A nanobody against a PIN-family toxin from Meiothermus

The starting design is a nanobody that sits with all three CDR loops against its target, a putative PIN-family toxin from a Meiothermus toxin-antitoxin system. Every structure and outcome here comes from computation, not from experiment.

Target: MRIVLDTNVFVSSLLSKPGSTTRRIRKAWEKGAFEVCTSEYQIEEIRRILNEKFRVLTTTSERAELIAEIRKACILIEPKQKRGLSKDEDDNPLLDLAVEAGAQYMVSGDEHVVSVKHKRLKILTPAQFLEQIKQSL

Starting nanobody: EVQLVESGGGLVQTGDSLRLSCAASGSIDVGNPTAWFRQAPGKQRELVARVNSDGKIYYADFAKVRFTISRDTAKQTVYLQMSSLRPEDTAVYYCAVLQDLTMYWGQGTQVTVSS

Folding the sequences together gives this model.
Amino acid sequence: MRIVLDTNVFVSSLLSKPGSTTRRIRKAWEKGAFEVCTSEYQIEEIRRILNEKFRVLTTTSERAELIAEIRKACILIEPKQKRGLSKDEDDNPLLDLAVEAGAQYMVSGDEHVVSVKHKRLKILTPAQFLEQIKQSL
Amino acid sequence: EVQLVESGGGLVQTGDSLRLSCAASGSIDVGNPTAWFRQAPGKQRELVARVNSDGKIYYADFAKVRFTISRDTAKQTVYLQMSSLRPEDTAVYYCAVLQDLTMYWGQGTQVTVSS
Repeated sequence: MRIVLDTNVFVSSLLSKPGSTTRRIRKAWEKGAFEVCTSEYQIEEIRRILNEKFRVLTTTSERAELIAEIRKACILIEPKQKRGLSKDEDDNPLLDLAVEAGAQYMVSGDEHVVSVKHKRLKILTPAQFLEQIKQSL
Repeated sequence: EVQLVESGGGLVQTGDSLRLSCAASGSIDVGNPTAWFRQAPGKQRELVARVNSDGKIYYADFAKVRFTISRDTAKQTVYLQMSSLRPEDTAVYYCAVLQDLTMYWGQGTQVTVSS
């Protein structure tokens, strides 16, 4: 099963306390419950967020190690088509990634993203996704 | 009303020790990344120590030998034990917690070290 994590969900899963919703998603990922797809666009977005918002809580070495781990652990997909699935253009690179990767789920805390409809891609909140995979754990 | 409240600051002499406390209330959980910062007059706020969500600790160079960060998640409290205090440690000390990608800050506690 392939999924895409919204960038904020991704970053939260790396930083949040044990037992949080996003940390539980990361724990399921580490146990092999699903595969996470990413793109160079998303990796650069993650790097930017770590450098701009979380510099005071991370070292340059820690940020570089996190990016290297993401590249190693994820399936790298480079979307070739712009599909315009959302009116918010900032959402479209991740939606295009999810469709191109053949992802079954995209996980987002953003209500605008969750409202996007697609026949093969289900877009869930982190809590809904954990509930969806409860039987596979 | 989410709050971080620092305490334990005061006026002390060179060589003294102080223990700072930071009590979290409301929905803040100190199991998330937690840190102490300080700001001396006319200077930028600087990291003193932090502990990440997995318990890994980092100290600034000036703090490595003399200061110890710890936390008690049952009491929702973070501590900074400071020893061998020097006049250059004079600053307002702040605790901070990173939760849900938001940095929460306390109002600070003054530490003044006289020569």

Numbering runs sequentially along each chain, without an antibody scheme. In CDR1, D29 and N32 engage target K17, and P33 rests on target L15. In CDR2, R50 and D54 form salt bridges with target E62 and R23, respectively. CDR3 lays L98, L101 and M103 over a largely nonpolar surface that includes target F54 and L57. Each step makes substitutions in the incumbent, the best nanobody so far, and is compared with it.

1. What does D29S/G31S/D54N do? It is predicted to destabilize the complex severely, leaving no reliable pose. D29 in CDR1 pairs with target K17, which G31 only grazes, and D54 in CDR2 pairs with target R23. Removing both negative charges may cost too much attraction to these basic residues. The starting design stays.

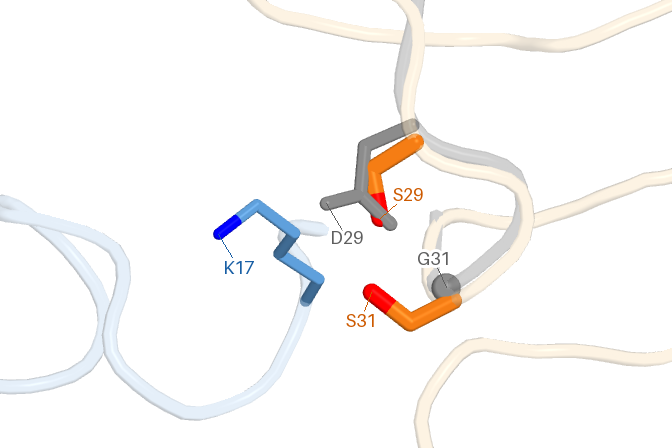
D29S/G31S laid onto the earlier pose beside target K17, with old side chains in gray, new ones in orange and target residues in blue. Throughout, dashed lines are the polar contacts of just the one model drawn; some don't hold up in repeat predictions, and the text doesn't count them.

2. How does R50I/S53E/L101T fare? A large destabilization is predicted, with no dependable placement. Isoleucine cannot reproduce R50's salt bridge to target E62, glutamate is much longer than the S53 that hydrogen-bonds to the target backbone, and threonine offers less nonpolar surface than L101 presents to target F54. Any of these could be responsible, and none is kept.

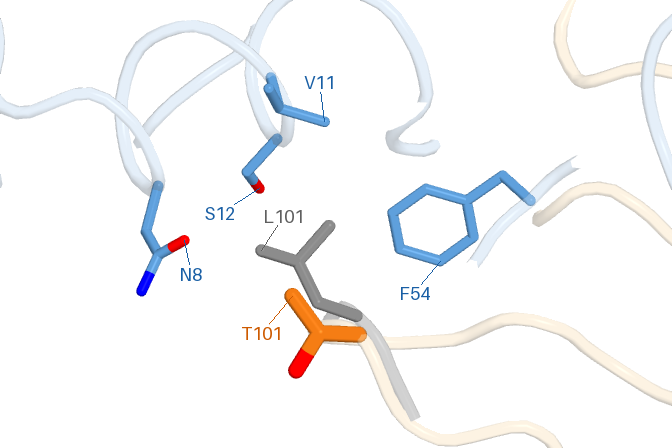
L101T laid onto the earlier pose, with target N8, V11, S12 and F54.

3. What about N32Y/D54G? The pair is predicted to destabilize the complex greatly, and the nanobody finds no clear position. N32 lies against target K17 and hydrogen-bonds to its backbone, an arrangement a bulky ring may disrupt. Glycine at 54 leaves no side chain to meet target R23. Both are dropped.

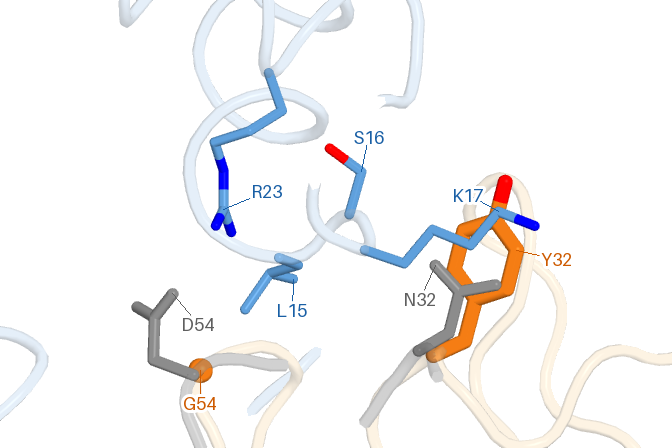
N32Y/D54G with target L15, S16, K17 and R23.

4. What follows from P33I/Y58S? This step is predicted to stabilize the complex and becomes the incumbent. In CDR1, isoleucine keeps proline's contact with target L15 and also reaches L57, plausibly a good match of nonpolar surfaces. In CDR2, S58 gives up tyrosine's contact with target T59. Nearby S53 trades its hydrogen bonds to the target's L15 and S16 backbone for packing against L15. The credit cannot be divided between the substitutions.

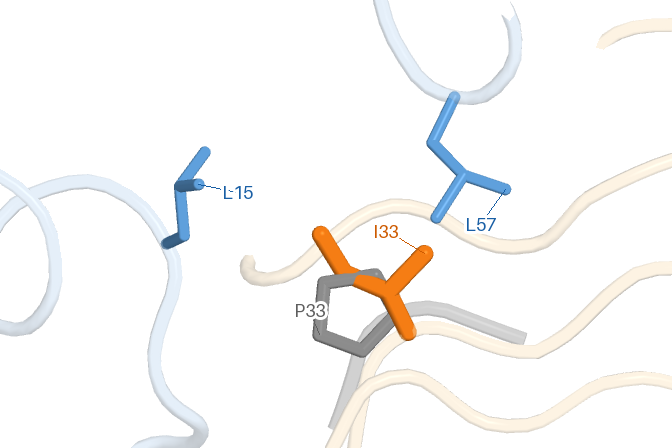
P33I with target L15 and L57.

5. Where does G31P/I33L/S53N lead? To a sharp predicted destabilization, without a trustworthy pose. Proline restricts the CDR1 backbone beside target K17, leucine reshapes the side chain lying on target L15 and L57, and asparagine enlarges S53, which also adjoins L15. Strain or crowding is possible, and the incumbent stands.

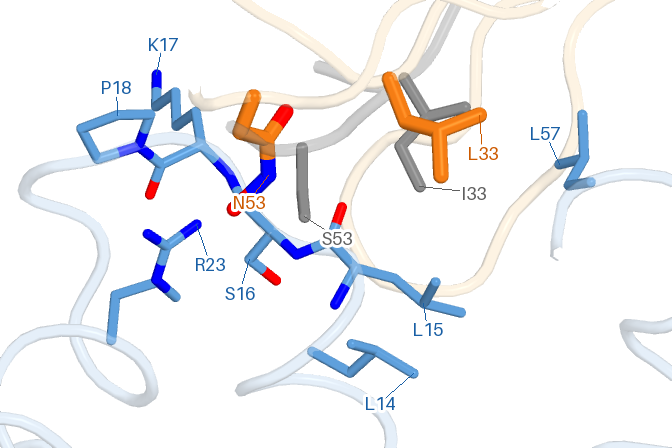
S53N/I33L with target L14, L15, S16, K17, P18, R23 and L57.

6. What is the effect of N52T/S58G? These CDR2 substitutions are predicted to stabilize the complex and are carried forward. N52 only brushes target E62, while threonine lightly touches L57, T58 and T59 as well. Neither residue at 58 makes a lasting contact. R50 loses its bonds to target E62 and the L57 backbone, and S53 its packing against target L15, so the contacts do not readily explain the gain.

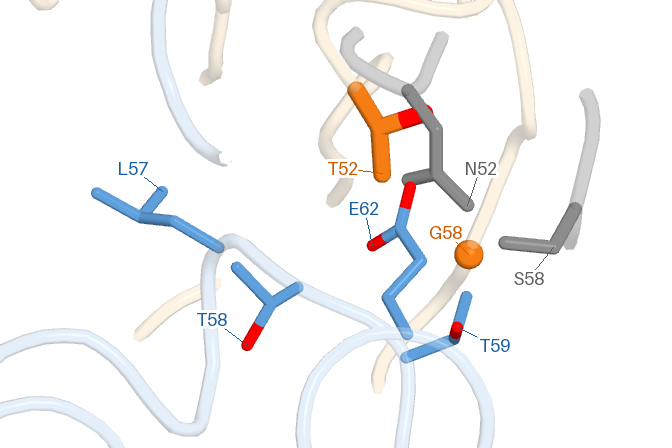
N52T/S58G with target L57, T58, T59 and E62.

7. How does the complex respond to N32D/S53I/L101Y? It is predicted to be strongly destabilized, with no settled pose. S53 now hydrogen-bonds to target R23 and the backbone of L14 and S16, and isoleucine has no hydroxyl to offer. Tyrosine may be too large for L101's place against target N8 and S12. Aspartate at 32 could complement target K17, but its own effect is hidden. The set is discarded.

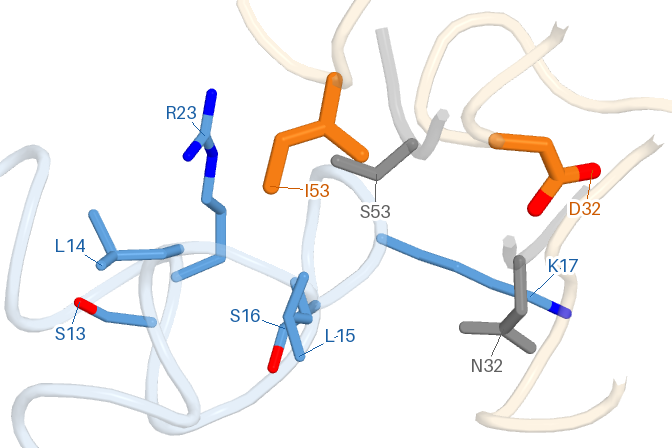
S53I/N32D with target S13, L14, L15, S16, K17 and R23.

8. What happens with R50A/S53N/M103S? The prediction is a major destabilization and an uncertain placement. R50 now hydrogen-bonds to the backbone of target V56 and T58, and both it and M103 lie against target L57. Shortening both probably uncovers that leucine, while asparagine may fit poorly among S53's polar partners. Nothing is adopted.

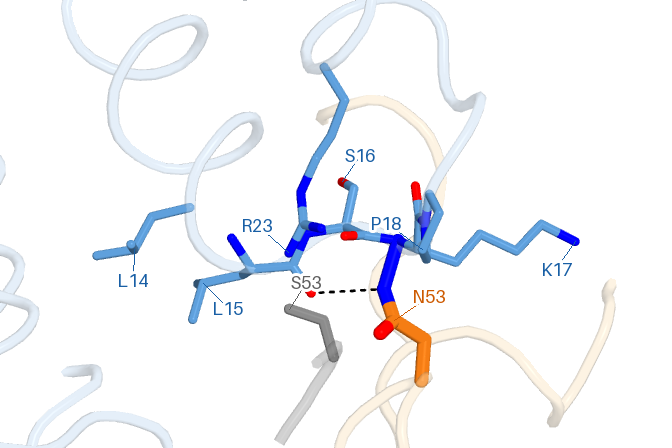
S53N with target L14, L15, S16, K17, P18 and R23.

9. What comes of D54E/M103L? Predicted stability is essentially unchanged, so the incumbent remains. Glutamate preserves the salt bridge to target R23 without aspartate's close approach to the like-charged target E62, and S53 regains contact with target L15. In CDR3, however, leucine only skims target L57, which methionine covers. Small gains and losses may cancel.

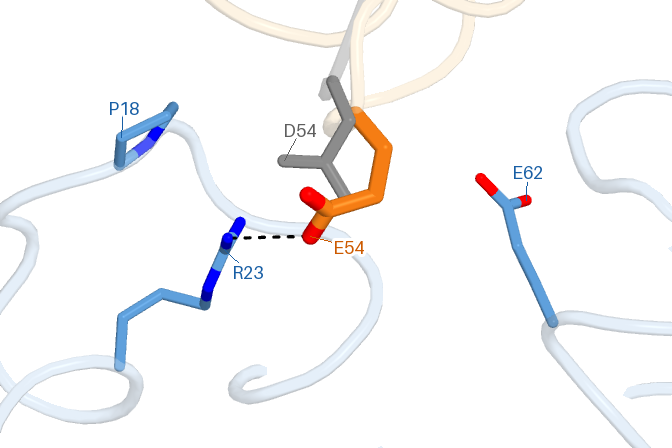
D54E with target P18, R23 and E62.

10. And I33V/L98Q? The complex is predicted to be about as stable as before, and neither substitution is retained. Valine keeps isoleucine's contacts with target L15 and L57. In CDR3, glutamine lies against target L15 and F54 as leucine does and adds L57, while binder D100 gains a hydrogen bond to target S12. Glutamine's methylene groups apparently can stand in for a nonpolar side chain here.

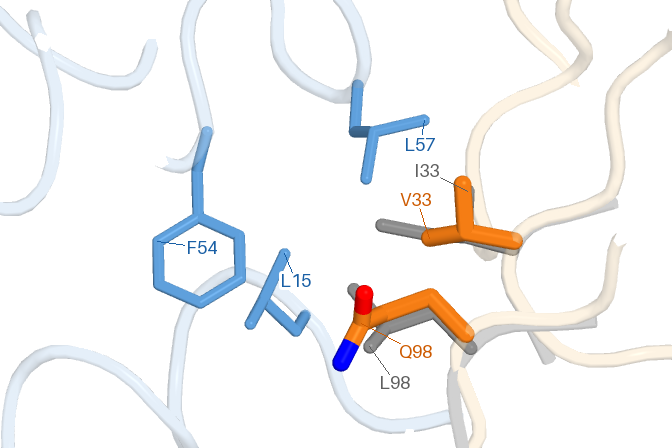
L98Q/I33V with target L15, F54 and L57.

11. What does I33F/R50V/L101H bring? It is predicted to destabilize the complex heavily, and no convincing pose emerges. Rings replace aliphatic side chains at 33, against target L15 and L57, and at 101, against target N8 and S12, where they may not fit. Valine also lacks the reach and hydrogen-bond donors that R50 offers the target backbone. The incumbent holds.

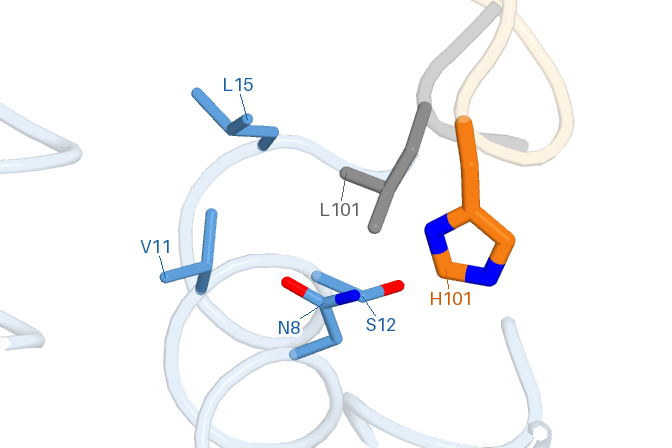
L101H laid onto the earlier pose, with target N8, V11, S12 and L15.

12. How does N32A/D54T/K56R turn out? Marked destabilization is predicted, with the binding position unresolved. Alanine offers target K17 less surface than N32 does, and threonine cannot form D54's salt bridge with target R23. K56R in CDR2 conserves the charge of a residue that hardly meets target T59, making it the least obvious cause. All are set aside.

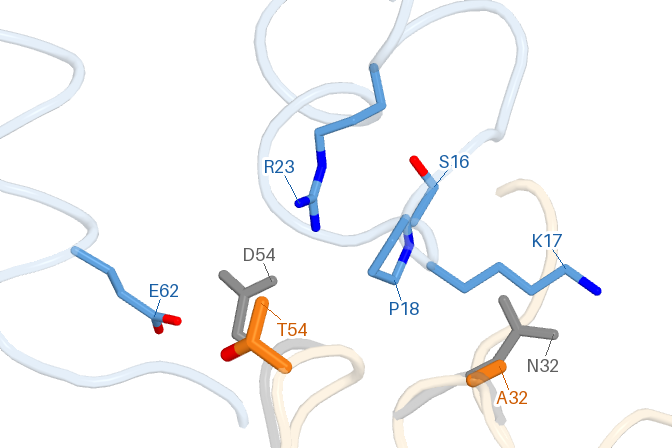
D54T/N32A laid onto the earlier pose, with target S16, K17, P18, R23 and E62.

13. What is the result of K56H/L101A? The pair is predicted to destabilize the complex substantially, leaving no credible pose, and is not kept. K56 is peripheral, just touching target T59, whereas L101 sits against target N8 and S12. A gap left by alanine is the likelier cause, though the histidine may contribute.

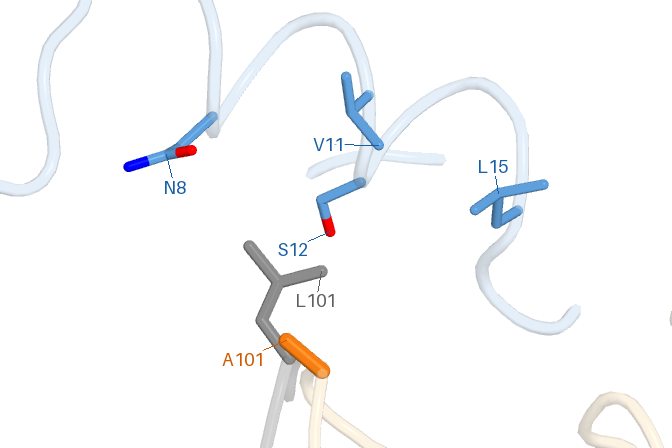
L101A with target N8, V11, S12 and L15.

14. What does N32L/R50Q change? The complex is predicted to be greatly destabilized, and its arrangement becomes uncertain. Leucine removes the polar amide beside target K17. Glutamine can donate hydrogen bonds, but it is shorter than R50 and uncharged, so it may fail to span the backbone of target V56 and T58. The incumbent is retained.

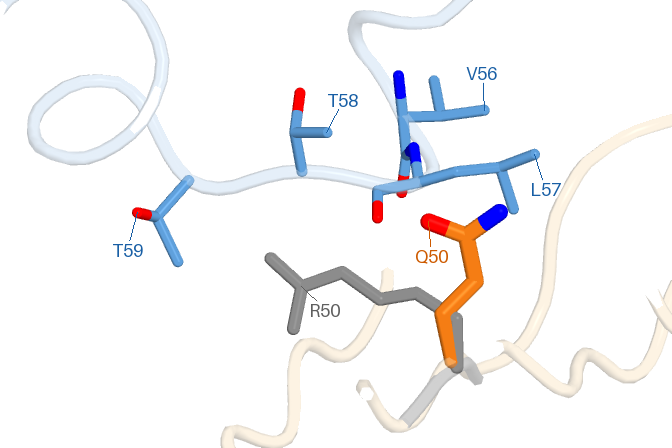
R50Q laid onto the earlier pose, with target V56, L57, T58 and T59.

15. How does L98R/M103L compare? It is predicted to destabilize the complex considerably and is dropped. Arginine keeps target F54, reaches L57 and hydrogen-bonds to the target's K53 backbone, but leaves L15. L103 again scarcely touches target L57. Although R50 recovers its salt bridge with target E62, I33 loses target L15 and L101 loses target S12. Since M103L was part of a neutral step, the long, charged arginine is the likelier source of disruption.

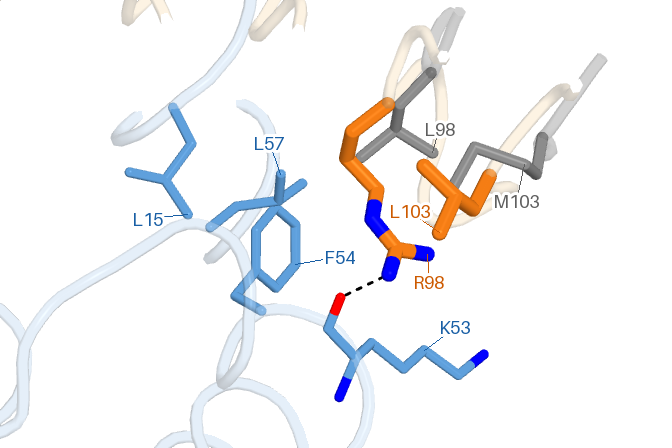
L98R/M103L with target L15, K53, F54 and L57.

16. What happens under G31D/I33P/D54N? The combination is predicted to stabilize the complex and becomes the incumbent. D31 rests against target K17, which glycine only grazes, and the restored P33 keeps both target L15 and L57. N54 exchanges the salt bridge for hydrogen bonds to both target R23 and E62, plausibly relieving repulsion from E62. T52, S53 and L101 gain packing against target L57, L15 and V11, respectively. No substitution is tested alone, but D54N also appears in step 1, so that loss may reflect its partners or its surroundings.

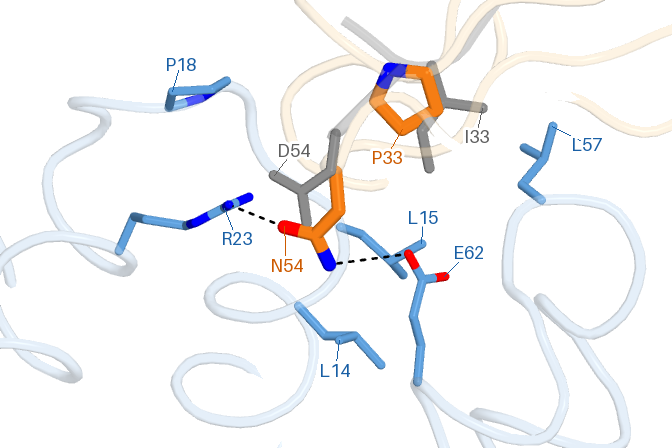
D54N/I33P with target L14, L15, P18, R23, L57 and E62.

17. Where does S53E/L98Y leave the design? A steep destabilization is predicted, with no reliable pose. S53 fits against target L15 while hydrogen-bonding to R23 and the L14 backbone, and glutamate may be too long despite a charge that suits R23. Tyrosine may crowd the space L98 fills among target L15, F54 and L57. Neither goes forward.

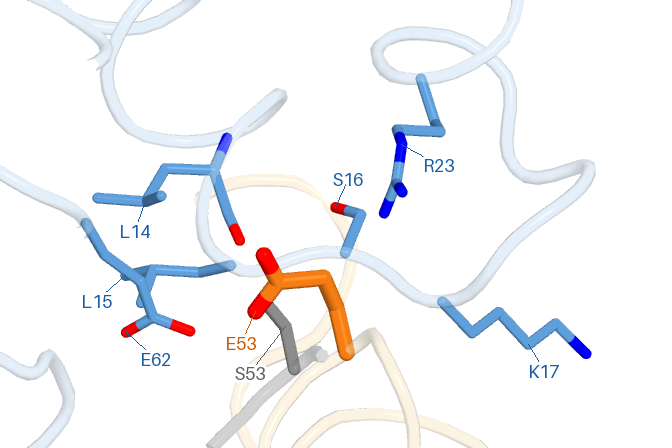
S53E with target L14, L15, S16, K17, R23 and E62.

18. What does R50S/L101I do? It is predicted to destabilize the complex severely, so the incumbent stays. Serine keeps a hydrogen bond to the target's V56 backbone but loses arginine's bond to T58 and its packing against V56 and L57. Isoleucine retains target N8 and S12 but no longer covers V11, L15 or F54, suggesting that branching position matters as well as hydrophobicity.

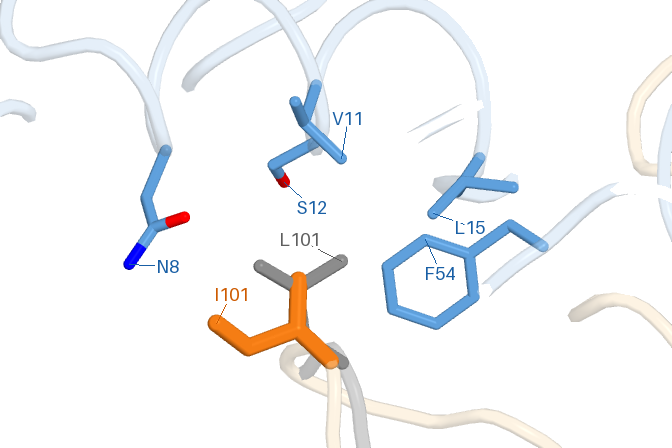
L101I with target N8, V11, S12, L15 and F54.

The best design overall comes from step 16. It differs from the start by G31D/N52T/D54N/Y58G and is predicted to form a far more stable complex, with a confidently modelled interface.

Final nanobody: EVQLVESGGGLVQTGDSLRLSCAASGSIDVDNPTAWFRQAPGKQRELVARVTSNGKIGYADFAKVRFTISRDTAKQTVYLQMSSLRPEDTAVYYCAVLQDLTMYWGQGTQVTVSS

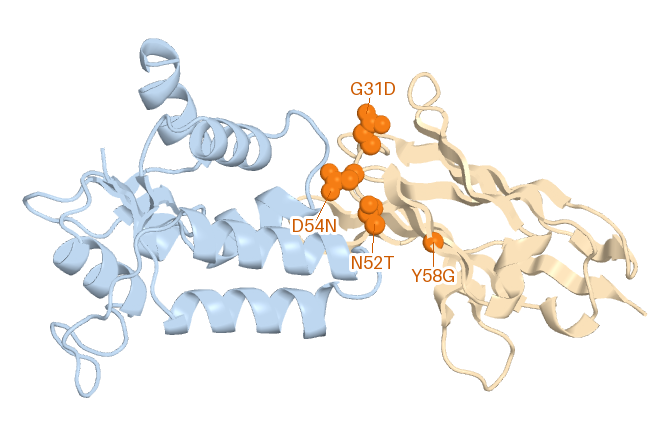
The whole final complex, with the target in pale blue, the nanobody in pale orange and the side chains that differ from the start as orange spheres.

What does this target want from a binder? The predictions favor close aliphatic packing over its V11, L15, F54 and L57, supplied by binder P33, L98, L101 and M103. Position 33 also accepts isoleucine or valine, and 98 tolerates glutamine. Around target K17, they favor the acidic D29 and D31 together with N32, which hydrogen-bonds to the backbone. In CDR2, they favor the long R50 along target V56 to T58, the compact T52 beside target E62, a small hydroxyl side chain at 53, and a neutral amide at 54 that can bond to both target R23 and E62. Position 58 needs no side chain.

The predictions argue against replacing N32, R50, S53 or L101, since every variant that does so is strongly destabilized, and against aromatic rings at 33 or 98 and arginine at 98. Because substitutions always come in groups, these preferences are inferences rather than isolated effects.